Scientist: An exposed leucine, set between an arginine and a glutamate, stands out on this largely helical site. It belongs to a DUF4439 domain-containing protein from Propionibacteriales.

The target sequence, possibly one domain of that protein, is: MSDREVAGLQEALAGVHAAIWGYGVLTPQLGSDDRSRGESTIELYRELRERLRTLVRARHATPVAGDAGYRLPFQVTGGRSARRLAAYLEDGCAGVFADLVAAATTSSVRTIGADLLADCARRRLEWGADQVAFPGVAHPPGAAPTPTRPASPSASRRVSGAGSRQR

The starting design, a 70-residue minibinder, is: DEEEDEEEKENFKIVLEVIKKLFKSSSFDPEVIEEAFKMILKKIKLNPESKKLLKKILKKEVKEKEKKKE

Co-folded model of the target and the binder:
């Protein structure tokens, strides 16, 4: 049971690494009205990275490192595609944090996962991505990475995830 | 009044998306889903009618997932 929770935390951390990378790619491409949001969001993910590393260490495991590189699902060439990538990243992160909720064996981790999931859902809407009636249910993030994982350490790593520090 | 309605609609969509994500992730225990739903409702402001509707949707989805599990 506790191995499941640690694995969930590690997958969430891997997703946060990917989100930090993806926001690093997209933020310079955002229009001026959106750039501060991109910069604020990458900082949120950096703080979340450190929170997740602390949680993993508290459970006597070594936090997974970020991968050397990631693959984009599409080209980012301007503000519209940058916003689309941001929404894509938040959708993937929502899936990873839903998996964390499912993996949690303690109430503290389950609460963290639920909070992070809700914050991802909110940010996805704020980026203005097109809405399918139930977008999170229809998307793959449970098993498939987006951005895709590189040829780095763990074969099972996921490339999504992120949270919010809002309460 | 219109501004409050737009915020309410946005919050409703957020919670609905969270519900769907919870049901999509792996083999999910209904008790875990209901607990996570309570946590989300504490975070996201909704009027009582919206909360009632979302609770009804959750219960319907739980029943559907239990049917599939069998």

How does the binder sit?

Colleague: Every structure and binding effect here is predicted by computation, and none is measured. The binder's first helix runs past that leucine, L125, toward the target's D91. A loop passes the target's D99, and the second helix lies along target residues R110 to D119. Each candidate is compared with the reference, the best design so far, initially the starting one.

Scientist: The binder's I14 rests against the target's A121, R122 and L125. What does the replacement I14E do?

Colleague: It scores below the reference, and the model cannot place it reliably. Glutamate probably pays a price for burying its charge where isoleucine covers nonpolar surface.

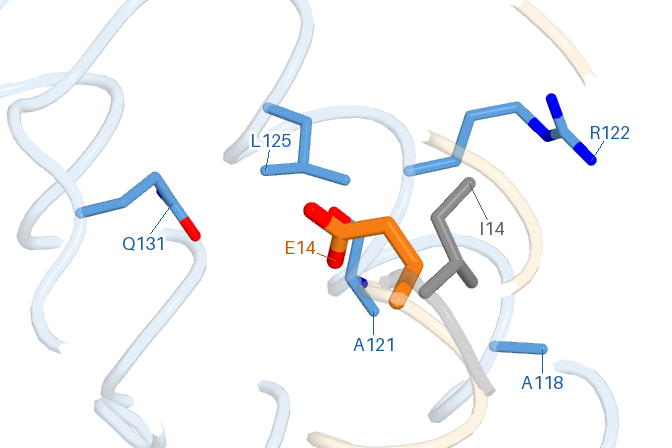
I14E is overlaid on the reference pose near A121, R122 and L125, with the old side chain gray, the new one orange and target residues blue. The close-ups each come from a single predicted structure, whose polar contacts are dashed; a bond that most other predictions lack is treated as absent in the text.

Scientist: What about K20Y, where the binder's lysine has no lasting contact with the target?

Colleague: Predicted binding is reduced, and the pose is uncertain. With no steady contact to lose, the interface offers no clear explanation.

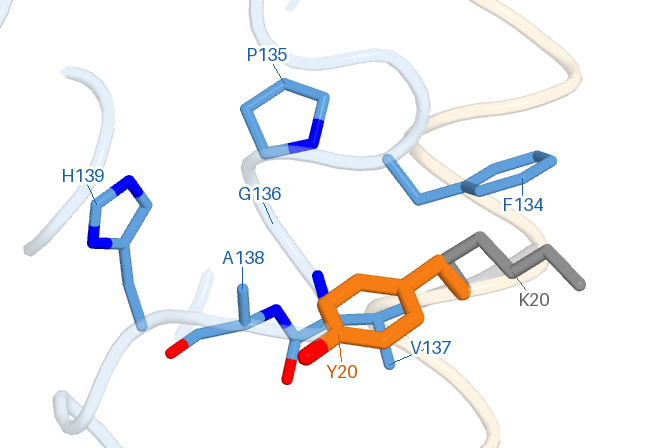
K20Y is overlaid on the reference pose near target residues F134 to H139.

Scientist: The binder's E10 just grazes L125, while its E35 lies against the target's R110 in a salt bridge. How does E10K/E35V fare?

Colleague: It is inferior by the score, with no dependable pose. Valine cannot keep the salt bridge, and lysine brings positive charge toward the target's R122. Either could be responsible.

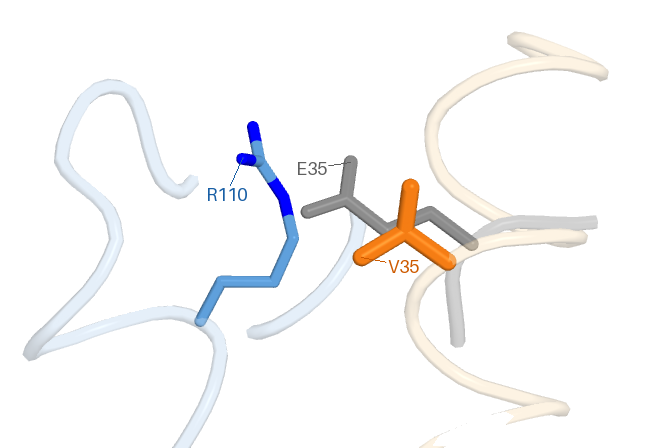
E35V is shown with the target's R110.

Scientist: The binder's E17 forms a salt bridge with the target's R124 but also sits near the like charge of D91. What happens with E17K?

Colleague: This candidate scores below the reference and has no well-defined placement. Lysine might suit D91, but it would probably be repelled by R124.

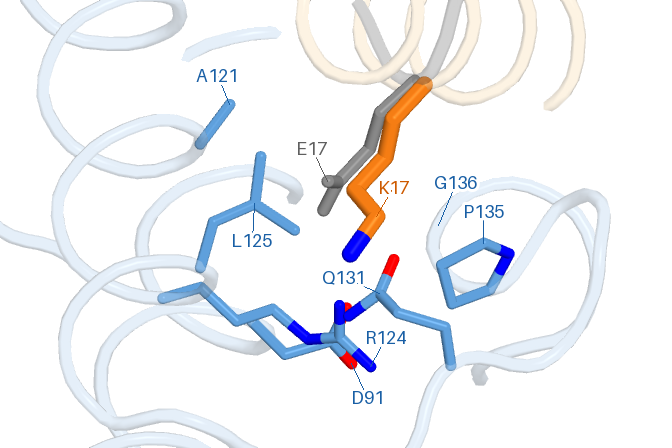
E17K is overlaid on the reference pose near the target's D91, R124 and L125.

Scientist: E17S/K21L changes that glutamate along with the binder's K21. The lysine lies against the target's D91, A94 and L117, and forms both a salt bridge and a backbone hydrogen bond with D91. What is the result?

Colleague: Predicted binding is reduced, and the binder's position is unresolved. Leucine could imitate lysine's hydrocarbon stem but not its charged tip, while serine offers little packing. Their effects cannot be separated here.

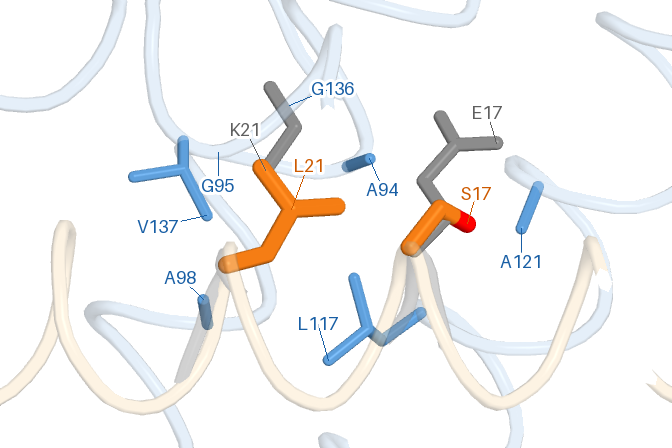
E17S/K21L is overlaid on the reference pose near the target's A94, L117 and A121.

Scientist: In the second helix, the binder's A36 lightly brushes the target's V101 and A114. And A36K?

Colleague: By the score it is inferior, and no trustworthy complex emerges. A long, charged side chain may not fit where the helices approach so closely.

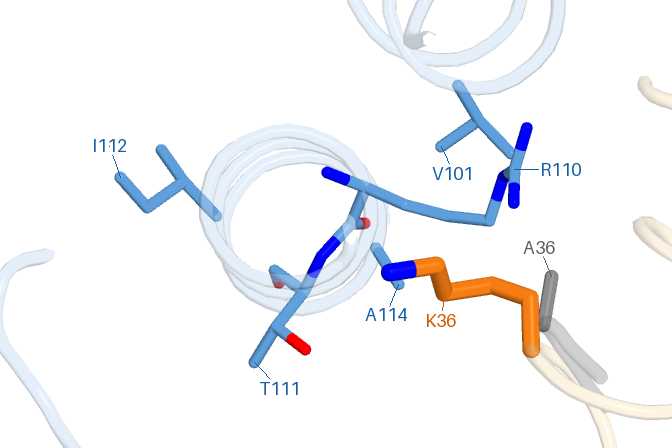
A36K is overlaid on the reference pose near the target's V101, R110 and A114.

Scientist: What does E10M do to the binder position that only grazes L125?

Colleague: Predicted binding is greatly improved. M10 settles against L125, and its flexible, nonpolar side chain plausibly covers the exposed leucine better than a charged one can. This candidate becomes the reference.

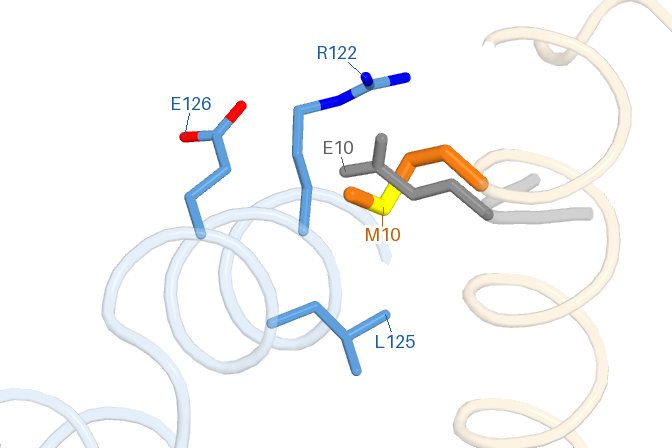
E10M is shown with the target's R122, L125 and E126.

Scientist: In this reference, the binder's I40 leans on the target's A114. How does I40L compare?

Colleague: It scores below the reference. L40 touches A118 as well as A114, so the contacts do not account for the decline. The different branching might fit less comfortably.

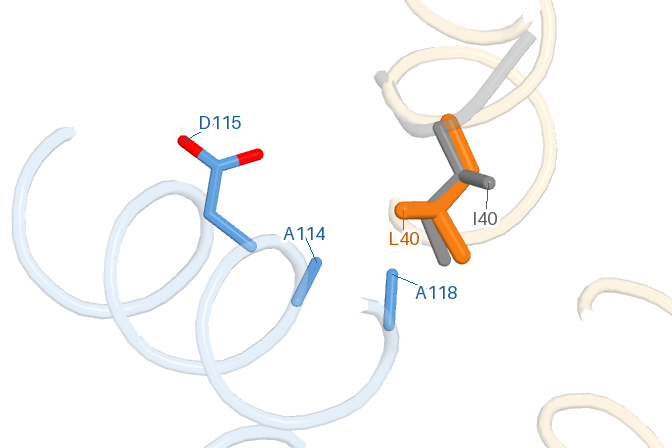
I40L is shown with the target's A114, D115 and A118.

Scientist: In the binder's loop, S25 sits against the target's A98, and S26 makes a backbone hydrogen bond to D99. What about S25N/S26K?

Colleague: The pair is far inferior by the score. N25 hydrogen-bonds to D99, but the A98 contact disappears and K26 holds no steady contact. Small residues may let this loop lie closer to the target, though neither replacement is isolated.

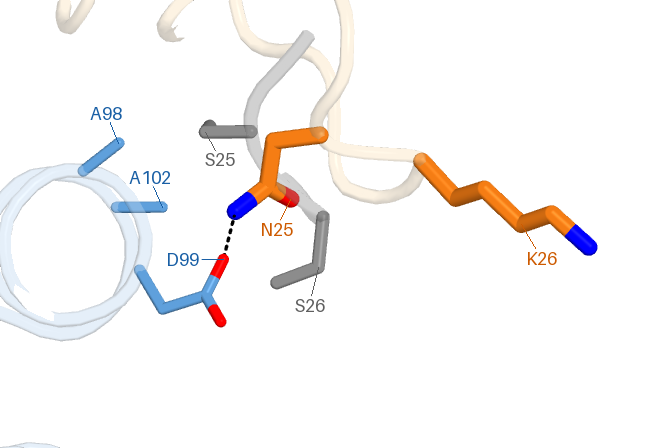
S25N/S26K is shown with the target's A98, D99 and A102.

Scientist: S26H/E35G alters the same link to D99, together with the binder's salt bridge to R110. How does it do?

Colleague: Predicted binding is sharply reduced, with no reliable pose. Histidine may crowd the loop, while glycine removes the charge pairing and tends to loosen a helix. Either or both could matter.

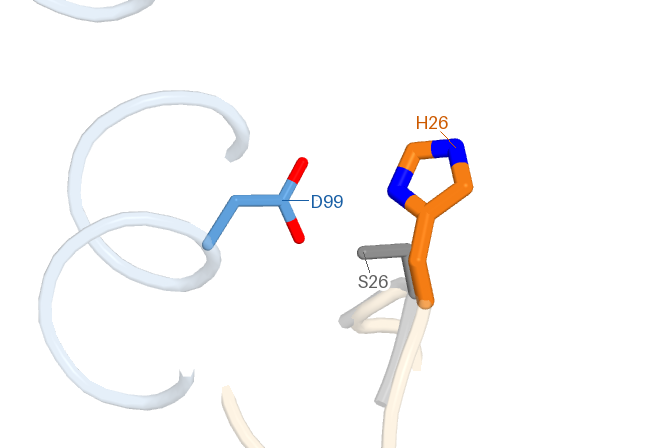
S26H is overlaid on the reference pose beside the target's D99.

Scientist: The binder's E17 now touches L125 as well as pairing with R124, and its V18 rests on the target's L117 and A118. What comes of E17I/V18A?

Colleague: It scores above the reference and takes its place. I17 lies against A121 and L125, while A18 keeps the L117 contact. Elsewhere, the binder's M10 reaches the target's E126, K13 meets L125, and L22 meets A98. Nonpolar packing seems to outweigh the lost salt bridge, perhaps helped by a smaller residue at 18, but the credit belongs to the pair.

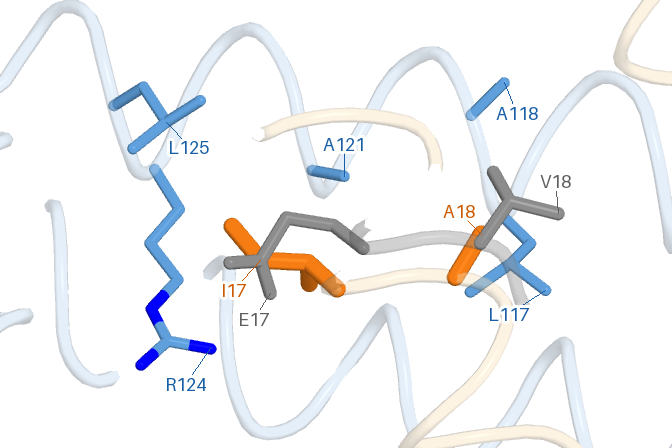
E17I/V18A is shown with the target's L117, A118, A121, R124 and L125.

Scientist: The binder's N11 makes only glancing contact with the target's R122. What is the effect of N11D?

Colleague: This candidate falls far below the reference by the score, and its placement is doubtful. Aspartate looks like a natural partner for arginine, so the contacts leave the result unexplained.

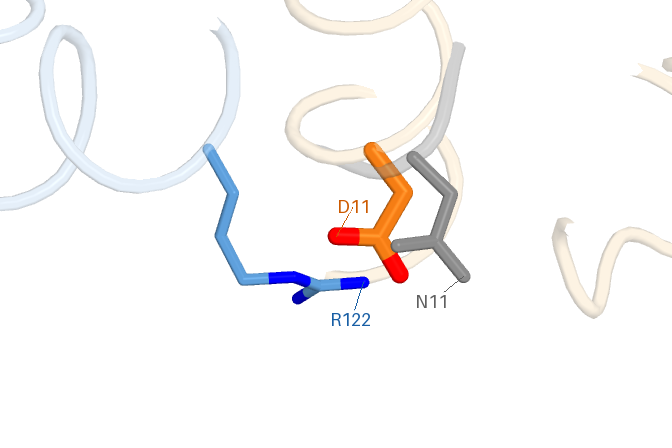
N11D is overlaid on the reference pose beside the target's R122.

Scientist: The binder's M39 covers the target's R110, T111 and A114. Its K43 lies on D115 and A118 and forms a salt bridge with D119. How does M39Q/K43G fare?

Colleague: It is much inferior by the score, without a convincing pose. Glycine removes a positive charge facing acidic residues and may weaken the helix. Glutamine could also contribute.

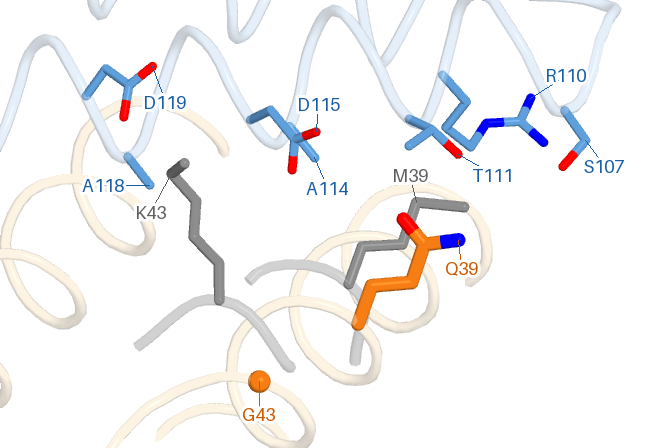
M39Q/K43G is overlaid on the reference pose near the target's T111, A114, D115 and D119.

Scientist: And M39H alone, replacing that methionine over R110, T111 and A114?

Colleague: Predicted binding is improved, making this the new reference. H39 sits against T111 and D115 and hydrogen-bonds to D115. The binder's K43 moves its salt bridge from D119 to D115, and both K43 and I44 lose contact with A118. Satisfying D115 with polar partners appears to be worth the packing given up.

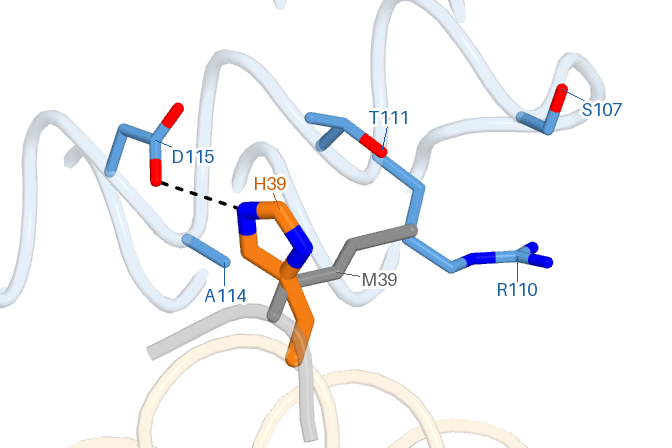
M39H is shown with the target's R110, T111, A114 and D115.

Scientist: Back in the loop, the binder's S27 skims the target's A102. What does S27E do?

Colleague: It scores well below the reference, and the model finds no secure arrangement. So light a contact explains little, although a larger, negative side chain may be unwelcome in a loop near the target's D99.

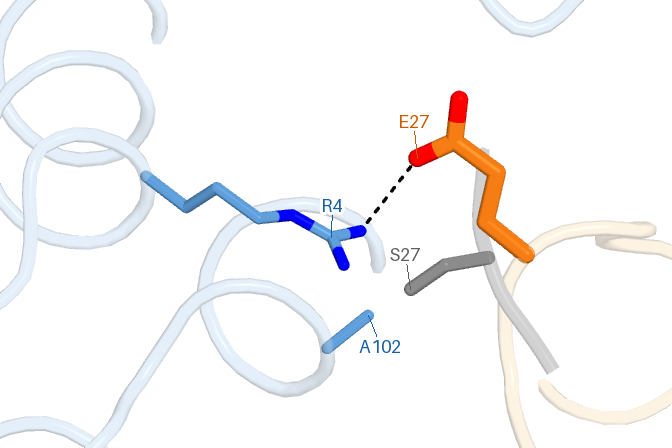
S27E is shown with the target's R4 and A102.

Scientist: Consider K21L/A36R. The binder's K21 still pairs with D91 and lies on A94 and L117, and A36 still brushes V101 and A114. What happens?

Colleague: Predicted binding is greatly reduced, and the pose is indeterminate. Losing the bonds to D91 and forcing arginine into a narrow space are both plausible causes. K21L appears only alongside other replacements, so its own cost is unknown.

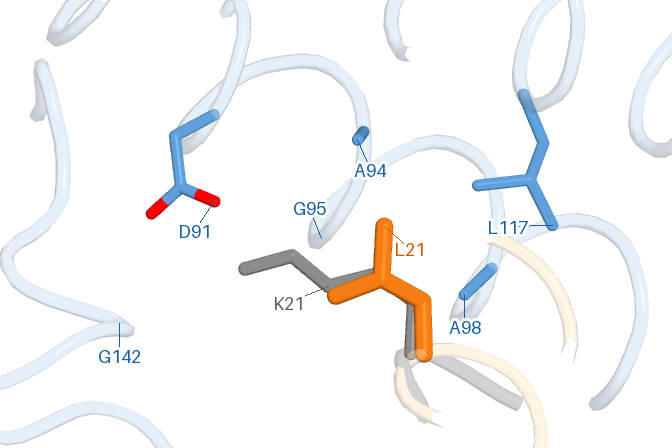
K21L is overlaid on the reference pose near the target's D91, A94 and L117.

Scientist: The binder's K24 has no persistent target contact, and its I40 now rests on A114 and A118. How does K24G/I40Q compare?

Colleague: The score puts it far below the reference. G24 likewise makes no steady contact. Q40 stays on A114 and hydrogen-bonds to its backbone, but loses A118. A polar amide may suit this alanine patch poorly, and glycine may destabilize the end of the first helix.

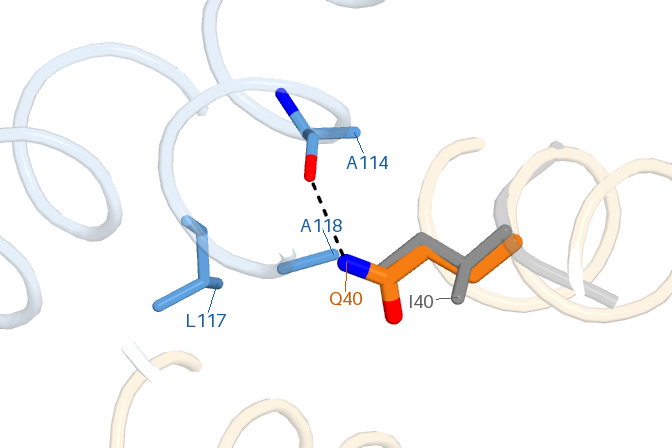
I40Q is shown with the target's A114, L117 and A118.

Scientist: Which design is best overall?

Colleague: The one carrying E10M/E17I/V18A/M39H. It is far superior to the starting design by the score, and its interface is predicted with confidence.

Its sequence is: DEEEDEEEKMNFKIVLIAIKKLFKSSSFDPEVIEEAFKHILKKIKLNPESKKLLKKILKKEVKEKEKKKE

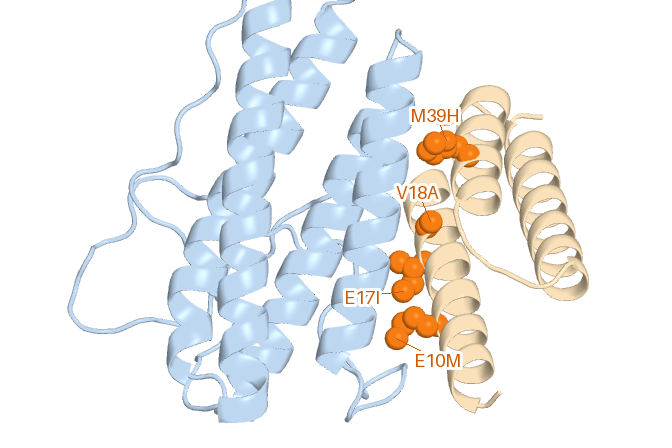
The whole final complex is shown with the target pale blue, the binder pale orange and side chains that differ from the start as orange spheres.

Scientist: What does this target want from a binder?

Colleague: The predictions favor nonpolar cover around the target's A121 and L125, supplied by the binder's M10, I14 and I17, with a small A18 against L117. In the modelled interface, the binder's L22 and V32 meet V101, and I40 covers A114 and A118, where isoleucine is preferred to leucine.

Around that core, the favored design matches the target's charged residues with binder partners: K21 for D91, E35 for R110, H39 and K43 for D115, and a neutral N11 hydrogen-bonding to R122. It keeps small serines at 25 to 27 near A98, D99 and A102, and alanine at 36. The evidence for 21, 25, 26, 35 and 43 is less direct, since they change only in pairs.

The predictions argue against negative charge at binder positions 11, 14 and 27, lysine at 17, tyrosine at 20 and long, positive side chains at 36. Every candidate that introduces glycine into a helix also scores lower, though always with a second replacement present.